# An antibody Fv against archaeal autoantigen p27

The starting design is an antibody Fv set against the N-terminal region of an archaeal protein annotated as Sjögren's syndrome/scleroderma autoantigen 1 (autoantigen p27).

Target: MELMRRGATLLSETCPTCGGIMLRYKGVTFCPRCSGFTSVEEVEERLRAPGDLLGDLERMIYDGLREDARALRGAKDAEARSASLRLLKEELEVLEILLRIKDRERSSGK

Starting design: VH: QVQLKQSGPGLVQPGGSLSITCTVSGFSLTSYGVHWVRQSPGKGLEWLGVIMSGGYTLYNTPFTSRLSINKDNSKSQVFFKMNSLQSNDTAIYYCARDYGEEVGTFLYWGQGTLVTVSA VL: DIQMTQSPVILSVSPGERVSFSCRASQSVLEKLHWYQQRTNGSPRLLIKYADELQSGIPSRFSGSGSGTDFTLSINSVESEDIADYYCQQVFLLPFTFGAGTKLELK

Modelled complex:
């Protein structure tokens, strides 16, 4: 529970290896037992390893999506709605590209 | 469509046991966890525990010694059993499913089961 | 356990008025707070996720705000179908805990 005190979120899915709990912290999903992570600093170090720029970008895109969805909710005319929808579309396209790149890197790094 | 249907109301004598079956449809118990929450006049809404998709259980600490949550994935049934009931256990008991991947967001609820513990 | 304190116990308003519900946590829960509506004889109904995310199907007159320890649910123009009890729930730490609720009634 120490990781949850630092902001990690408990997931409904259980660890496929040990059957224990799964956590998510800043986009990283892990089993505390199998990964050996005991602190959020260890998770953050993994995020800052060489080649983790894509993780940083993914977080920024999710933050932007949240903000622009709020702006869409508040849009009062067709022009404001169109501008908000265009931003959301662009952010989702970038996210798709990022996820494809991350999946390709994972496959190459086997 | 997601549904959670609970077995009917119960009258329990002090020291007795409570069993409630939550029958689910529209989703698989292998994909989602099911929580139990009760609501009483004195304590309001209380989270009691969860059985996760893989069968891992977590209980609220005061209930650890007397609460058991089990399931049968093939029958789409979750079983709630609590022992040693007293008058302050009189409440409406709900089963509820997680909204998505993250635990604790209850979009889908059973209809509730009224349990009365006679004094 | 994290204590959730809701105030006031009862809100009495006229139709069309703006109303706000207060929820305070005994320690920071970040934005990990949900709001539920419960009508007489009904199960809880999810309104707001993670402090400010309106659940699909909930009228836009409902909104949420706050982070850390202080949270607000608002209805910008109360309608008669909004007569209910309202609960906050923290999902930051186990055990998940709920506030005692605020009853909304019309004058």
């Amino acid at each position: 529970m120490e990781l949850m005190r630092r902001g990690a979120t408990l997931l409904s899915e259980t660890c496929p290896t040990c059957g224990g709990i799964m956590l998510r912290y800043k986009g990283v999903t892990f089993c505390p037992r199998c990964s050996g992570f005991t602190s959020v600093e260890e998770v953050e170090e993994r995020l800052r390893a060489p080649g983790d720029l894509l993780g940083d970008l993914e977080r920024m895109i999710y933050d932007g999506l949240r903000e622009d969805a709020r702006a869409l909710r508040g849009a009062k005319d067709a022009e404001a709605r169109s501008a908000s929808l265009r931003l959301l579309k662009e952010e989702l396209e970038v996210l798709e590209i990022l996820l494809r790149i991350k999946d390709r890197e994972r496959s190459s790094g086997k | 469509q997601v549904q959670l249907k609970q077995s009917g109301p119960g009258l329990v004598q002090p020291g007795g046991s409570l069993s409630i079956t939550c029958t689910v449809s529209g989703f698989s118990l292998t994909s989602y966890g099911v929580h139990w929450v009760r609501q009483s006049p004195g304590k309001g809404l209380e989270w009691l525990g969860v059985i996760m998709s893989g069968g891992y259980t977590l209980y609220n600490t005061p209930f650890t010694s007397r609460l058991s949550i089990n399931k049968d994935n093939s029958k789409s049934q979750v079983f709630f059993k609590m022992n040693s009931l007293q008058s302050n256990d009189t409440a409406i008991y709900y089963c509820a499913r997680d909204y998505g991947e993250e635990v604790g967001t209850f979009l889908y609820w059973g209809q509730g089961t009224l349990v009365t513990v006679s004094a | 356990d994290i204590q959730m304190t809701q105030s006031p116990v009862i809100l009495s308003v006229s139709p069309g008025e703006r109303v706000s519900f207060s929820c305070r946590a005994s320690q920071s829960v970040l934005e990990k707070l949900h709001w539920y509506q419960q009508r007489t004889n009904g199960s809880p109904r999810l309104l707001i996720k993670y402090a400010d995310e309106l659940q699909s199907g909930i009228p836009s007159r409902f909104s949420g705000s706050g982070s850390g320890t202080d949270f607000t649910l608002s209805i910008n123009s109360v309608e008669s179908e909004d007569i209910a009890d309202y609960y906050c729930q923290q999902v930051f730490l186990l055990p998940f805990t709920f506030g005692a609720g605020t009853k909304l009634e019309l004058k």

All structures and binding effects here are computed predictions, not measurements. Numbering runs sequentially along each chain. Binder residues carry VH or VL, and unlabelled residues belong to the target.

CDR-H3 runs along a target loop: VH E101 and VH V103 pair backbone to backbone with S12 and L10, while VH E101 and VH E102 form salt bridges with R24 on a strand. CDR-H2 covers L10, T14 and I21. CDR-L3 meets M1 and the helical M4 and R5, and VL K32 hydrogen-bonds to G7 and T9.

Each step modifies the incumbent, the best design so far, and is compared with it.

## Step 1: VH L58→R / VH E102→L

Looking at this pair, the predicted binding verdict is strongly unfavorable. VH L58 in CDR-H2 only grazes L10, whereas VH E102 rests against T9 and pairs with R24. The variant has no reliable pose. Leucine cannot form that salt bridge, a plausible cost, though the arginine may also contribute.

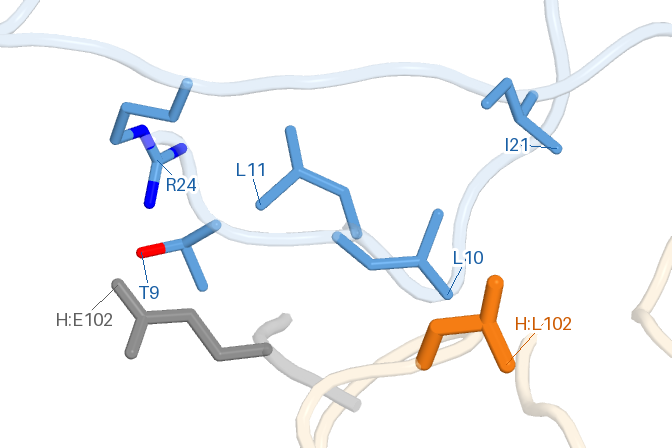
VH E102→L laid onto the earlier pose near T9, L10 and R24, with the old side chain gray, the new one orange and target residues blue. These views use one predicted model apiece and draw its polar contacts as dashes; the text goes by what most predictions agree on, which may be fewer bonds.

## Step 2: VH E101→D / VL L93→D

The predicted effect on binding is positive, and both substitutions are carried forward. The shorter VH D101 keeps the bonds to S12 and R24, although VH G100 loses its hydrogen bond to S12. VL D93 gives up leucine's contact with M4 but adds a salt bridge to R5. That charge pairing is the likeliest source of the gain.

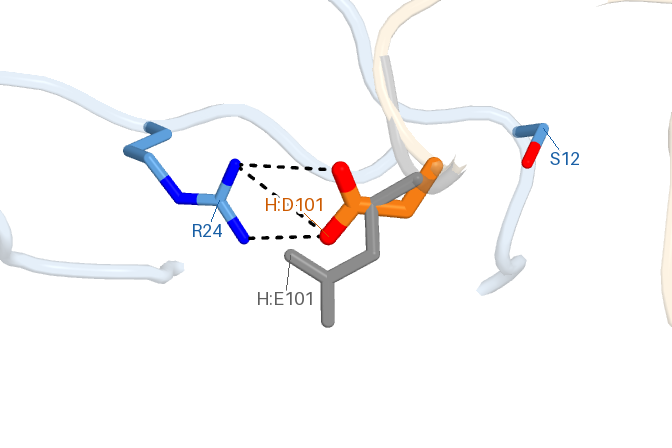
VH E101→D with target S12 and R24.

## Step 3: VH V103→T / VL L94→M

These substitutions yield a binder predicted to grip the target far less firmly than the incumbent. VH V103 nestles against L10, L11 and S12, and VL L94 touches M1 and M4. No dependable pose emerges for the variant. Threonine resembles valine in shape but may place a hydroxyl unfavorably among the leucines.

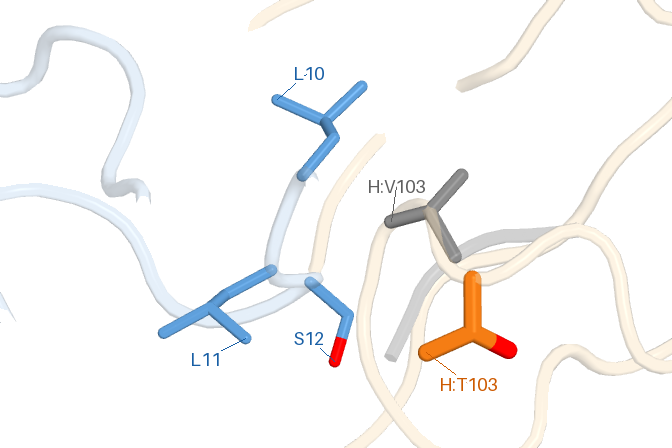
VH V103→T laid onto the earlier pose beside L10, L11 and S12.

## Step 4: VH Y56→R / VH F106→I

With this pair, the modelled association seems to improve, making a new incumbent. In CDR-H2, VH Y56 lies against G20 and I21, and arginine retains only I21. Neither residue at VH 106 in CDR-H3 touches the target consistently. The contacts do not explain the gain.

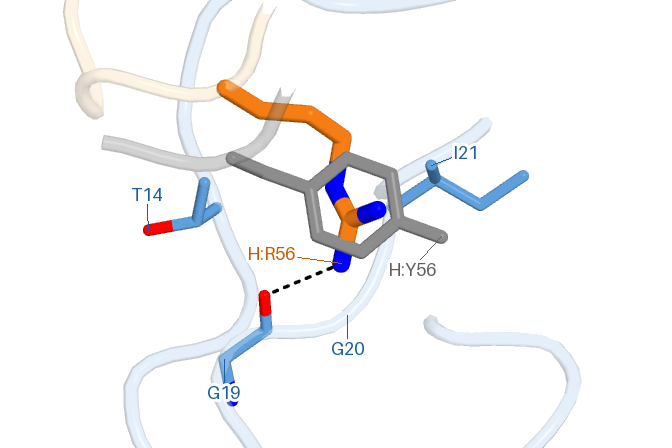
VH Y56→R near target T14, G19, G20 and I21.

## Step 5: VL Y50→N / VL F92→Y

Here the predicted verdict is strongly unfavorable. VL Y50 in CDR-L2 merely brushes T9, and VL F92 leans on R5. The variant cannot be placed with confidence, so it is unclear whether the added hydroxyl or the lost CDR-L2 ring matters more.

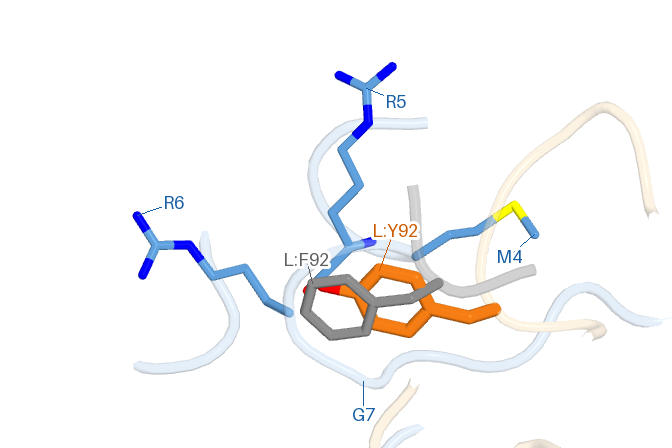
VL F92→Y beside target M4, R5, R6 and G7.

## Step 6: VL F92→I / VL L94→Y

The computed effect on binding is positive, and both substitutions stay. VL I92 still meets R5, while VL Y94 keeps M4 but lets go of M1. Nearby, VL I2 gains contact with R5 and VL K32 with G7, although VL K32 loses a hydrogen bond to A8 and VH L58 leaves M1. The smaller isoleucine may let VL settle more closely around the helix.

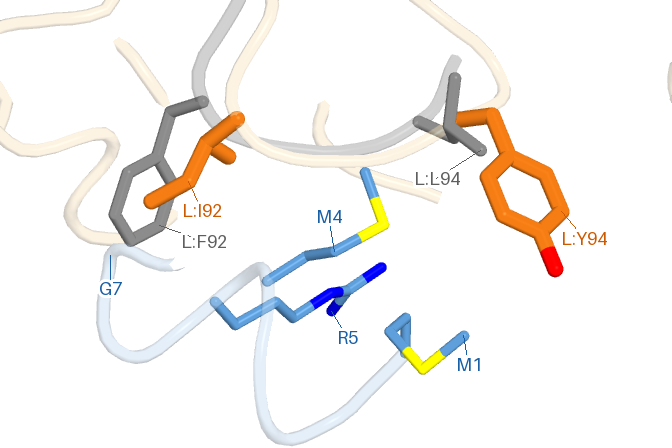
VL F92→I / VL L94→Y with target M1, M4, R5 and G7.

## Step 7: VH M52→L / VL I92→H

This pair yields a binder expected to hold the target less firmly. Leucine at VH 52 exchanges L10 for T14 while staying against S12. VL H92 adds a hydrogen bond to the R5 backbone, but VH G33 and VH S53 lose bonds to S12. Those losses may outweigh the gains, which include a VH D101 bond to S12.

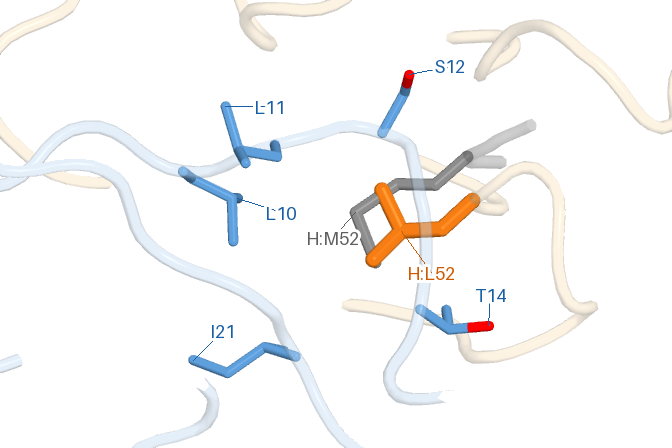
VH M52→L near target L10, S12, T14 and I21.

## Step 8: VH G33→Y / VH M52→R

With these substitutions, the predicted association seems to deteriorate sharply. The backbone of VH G33 in CDR-H1 bonds to S12, and VH M52 covers L10 and S12. No trustworthy pose remains. Two bulky side chains probably crowd the space that receives the target loop.

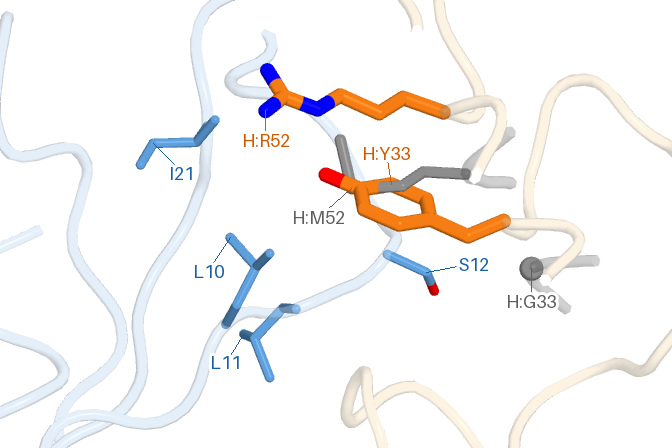
VH G33→Y / VH M52→R near target L10, L11, S12 and I21.

## Step 9: VH V103→I / VL D93→P

For this pair, the computed verdict is strongly unfavorable. Isoleucine preserves the contacts of VH V103. In the incumbent, VL D93 pairs with R5 and hydrogen-bonds to the M1 backbone; proline does neither, touching M4 and L10 instead. The VH G54 bond to S12 and the VL K32 bond to T9 also disappear. Losing the aspartate is the likelier cause, though it is not tested alone.

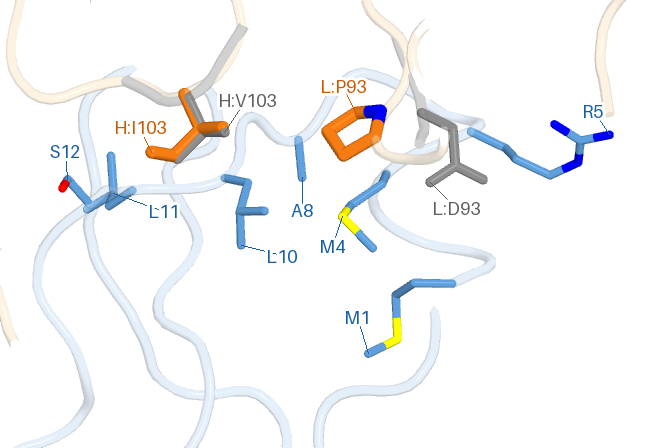
VH V103→I / VL D93→P with target M1, M4, R5, L10 and S12.

## Step 10: VH V103→L / VL I92→V

The predicted effect on binding is negative. Both new side chains keep their predecessors' partners: L10 through S12 for VH L103, and R5 for VL V92. However, VH G33 and VH S53 lose backbone bonds to S12, and VH M52 shifts from L10 to T14. Even conservative changes in shape may displace the loop.

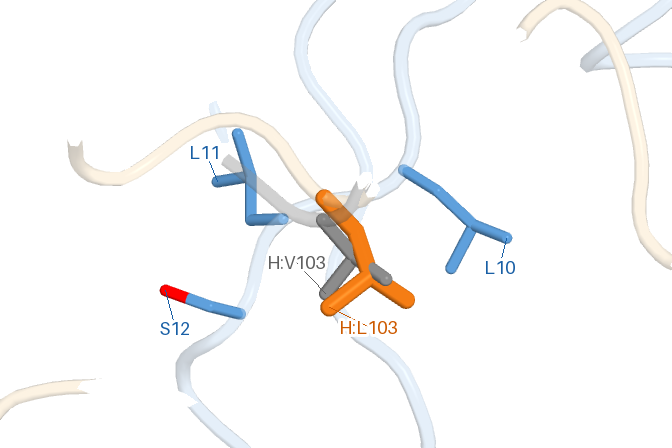
VH V103→L beside L10, L11 and S12, with the old binder laid onto the new pose.

## Step 11: VH G54→N / VH V103→T

The resulting binder is predicted to grip much less firmly. VH G54 pairs with the S12 backbone, and VH V103 with that of L10, but the variant has no reliable pose. Threonine at VH 103 is shared with step 3, which casts suspicion on it, although replacing glycine could also strain CDR-H2.

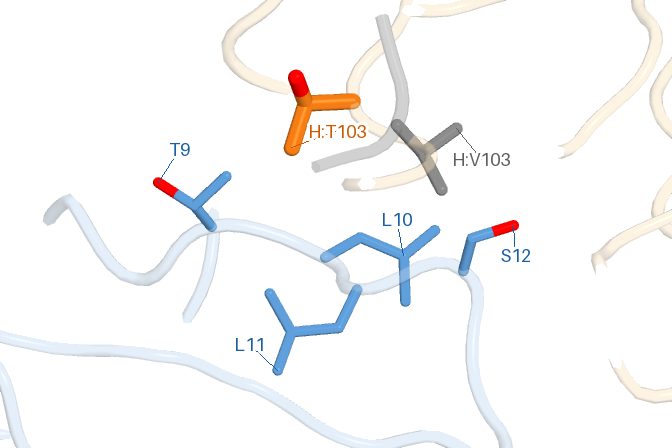
VH V103→T laid onto the earlier pose near T9, L10, L11 and S12.

## Step 12: VL L30→G / VL I92→H

With this pair, the modelled association seems to deteriorate greatly. VL L30 in CDR-L1 skims R5, R6 and G7, whereas glycine makes no lasting contact. Histidine again bonds to the R5 backbone, but VL I2 leaves R5 and VL K32 no longer rests against G7. Looser packing around the helix may be responsible.

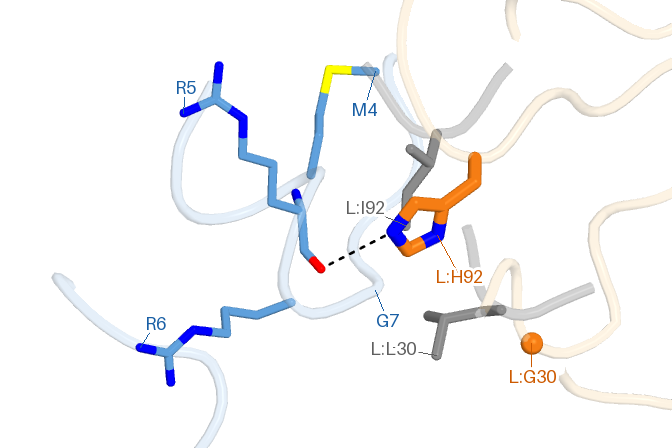
VL L30→G / VL I92→H beside target M4, R5, R6 and G7.

## Step 13: VH M52→L / VH S53→T

Looking at these substitutions, the predicted verdict is favorable, and the variant becomes the incumbent. Leucine again trades L10 for T14. Threonine keeps the backbone pairing with S12 but drops some of serine's hydrogen bonds, including that to E13. VH G54 switches its bond from S12 to T14, VH L58 replaces VH R56 against I21, and VH D101 gains a bond to S12 as VH G33 loses one.

CDR-H2 appears to reseat itself. The contrast with step 7 suggests that the value of VH L52 depends on the accompanying substitution.

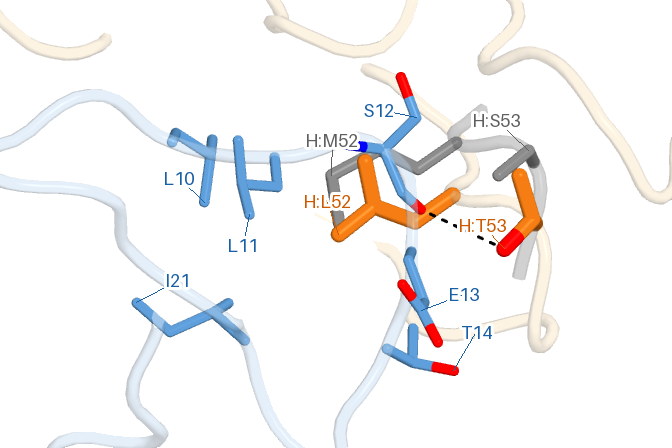
VH M52→L / VH S53→T with target L10, S12, E13, T14 and I21.

## Step 14: VH G33→A / VH T105→S

The computed effect on binding is neutral, so the incumbent stays. Alanine turns a glancing contact with S12 into a closer one, while VH D101 loses a hydrogen bond to that residue, perhaps offsetting it. VH 105 in CDR-H3 makes no sustained contact in either form.

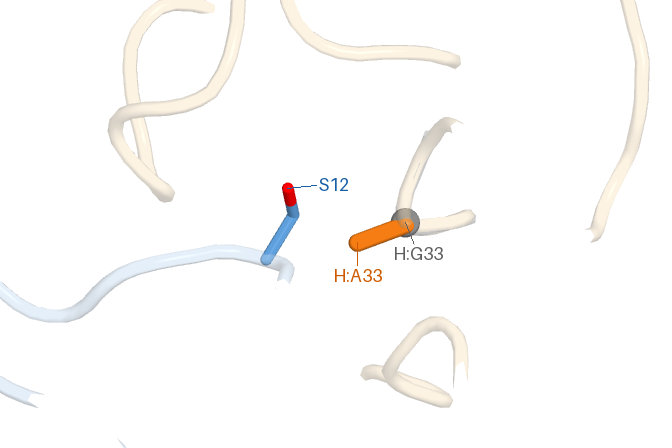
VH G33→A beside target S12.

## Step 15: VH G33→A / VL Q55→H

This pair yields a binder predicted to grip about as firmly as the incumbent, which is retained. Alanine here only grazes S12, as glycine does, and VL 55 in CDR-L2 has no stable target contact before or after. Bonds from VH G54 to T14 and VH D101 to S12 vanish without evident cost.

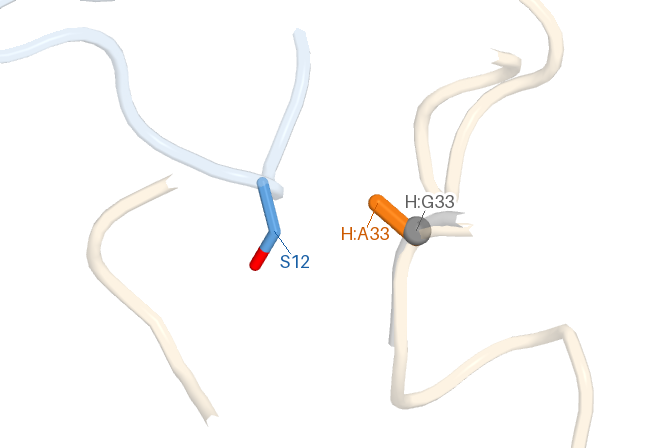
VH G33→A beside S12, with the old binder laid onto the new pose.

## The final design and what the target wants

The best design comes from step 13 and carries VH M52→L / VH S53→T / VH Y56→R / VH E101→D / VH F106→I / VL F92→I / VL L93→D / VL L94→Y. It is predicted to bind far better than the start, with a confidently modelled interface.

Final design: VH: QVQLKQSGPGLVQPGGSLSITCTVSGFSLTSYGVHWVRQSPGKGLEWLGVILTGGRTLYNTPFTSRLSINKDNSKSQVFFKMNSLQSNDTAIYYCARDYGDEVGTILYWGQGTLVTVSA VL: DIQMTQSPVILSVSPGERVSFSCRASQSVLEKLHWYQQRTNGSPRLLIKYADELQSGIPSRFSGSGSGTDFTLSINSVESEDIADYYCQQVIDYPFTFGAGTKLELK

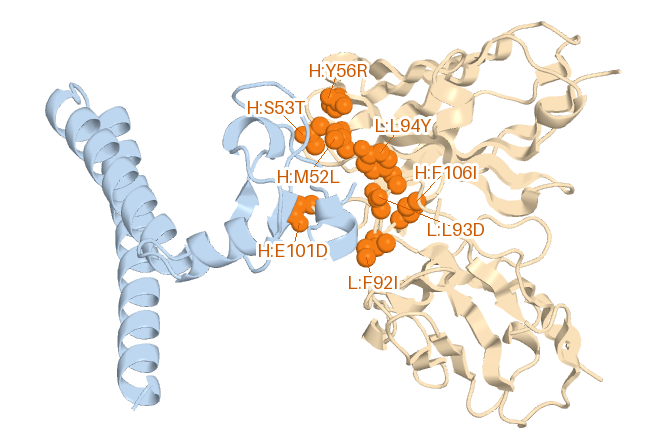
The whole final complex, with the target pale blue, the binder pale orange and side chains that differ from the start as orange spheres.

The predictions favor a binder that holds the L10–T14 loop through backbone hydrogen bonds from VH 53, 54, 101 and 103. Valine is preferred at VH 103, and leucine at VH 52 works alongside threonine at VH 53. VH 33 accepts glycine or alanine.

On either side, the models favor acids facing the target's arginines: VH D101 and VH E102 for R24, and VL D93 for R5. VL I92 and VL Y94 supply packing against R5 and M4, while VL K32 bonds to G7 and T9.

Because substitutions come in pairs, individual assignments remain inferences. With that caution, the predictions argue against removing those acids, crowding S12 with bulky residues, placing histidine at VL 92, or making VH 103 polar or larger.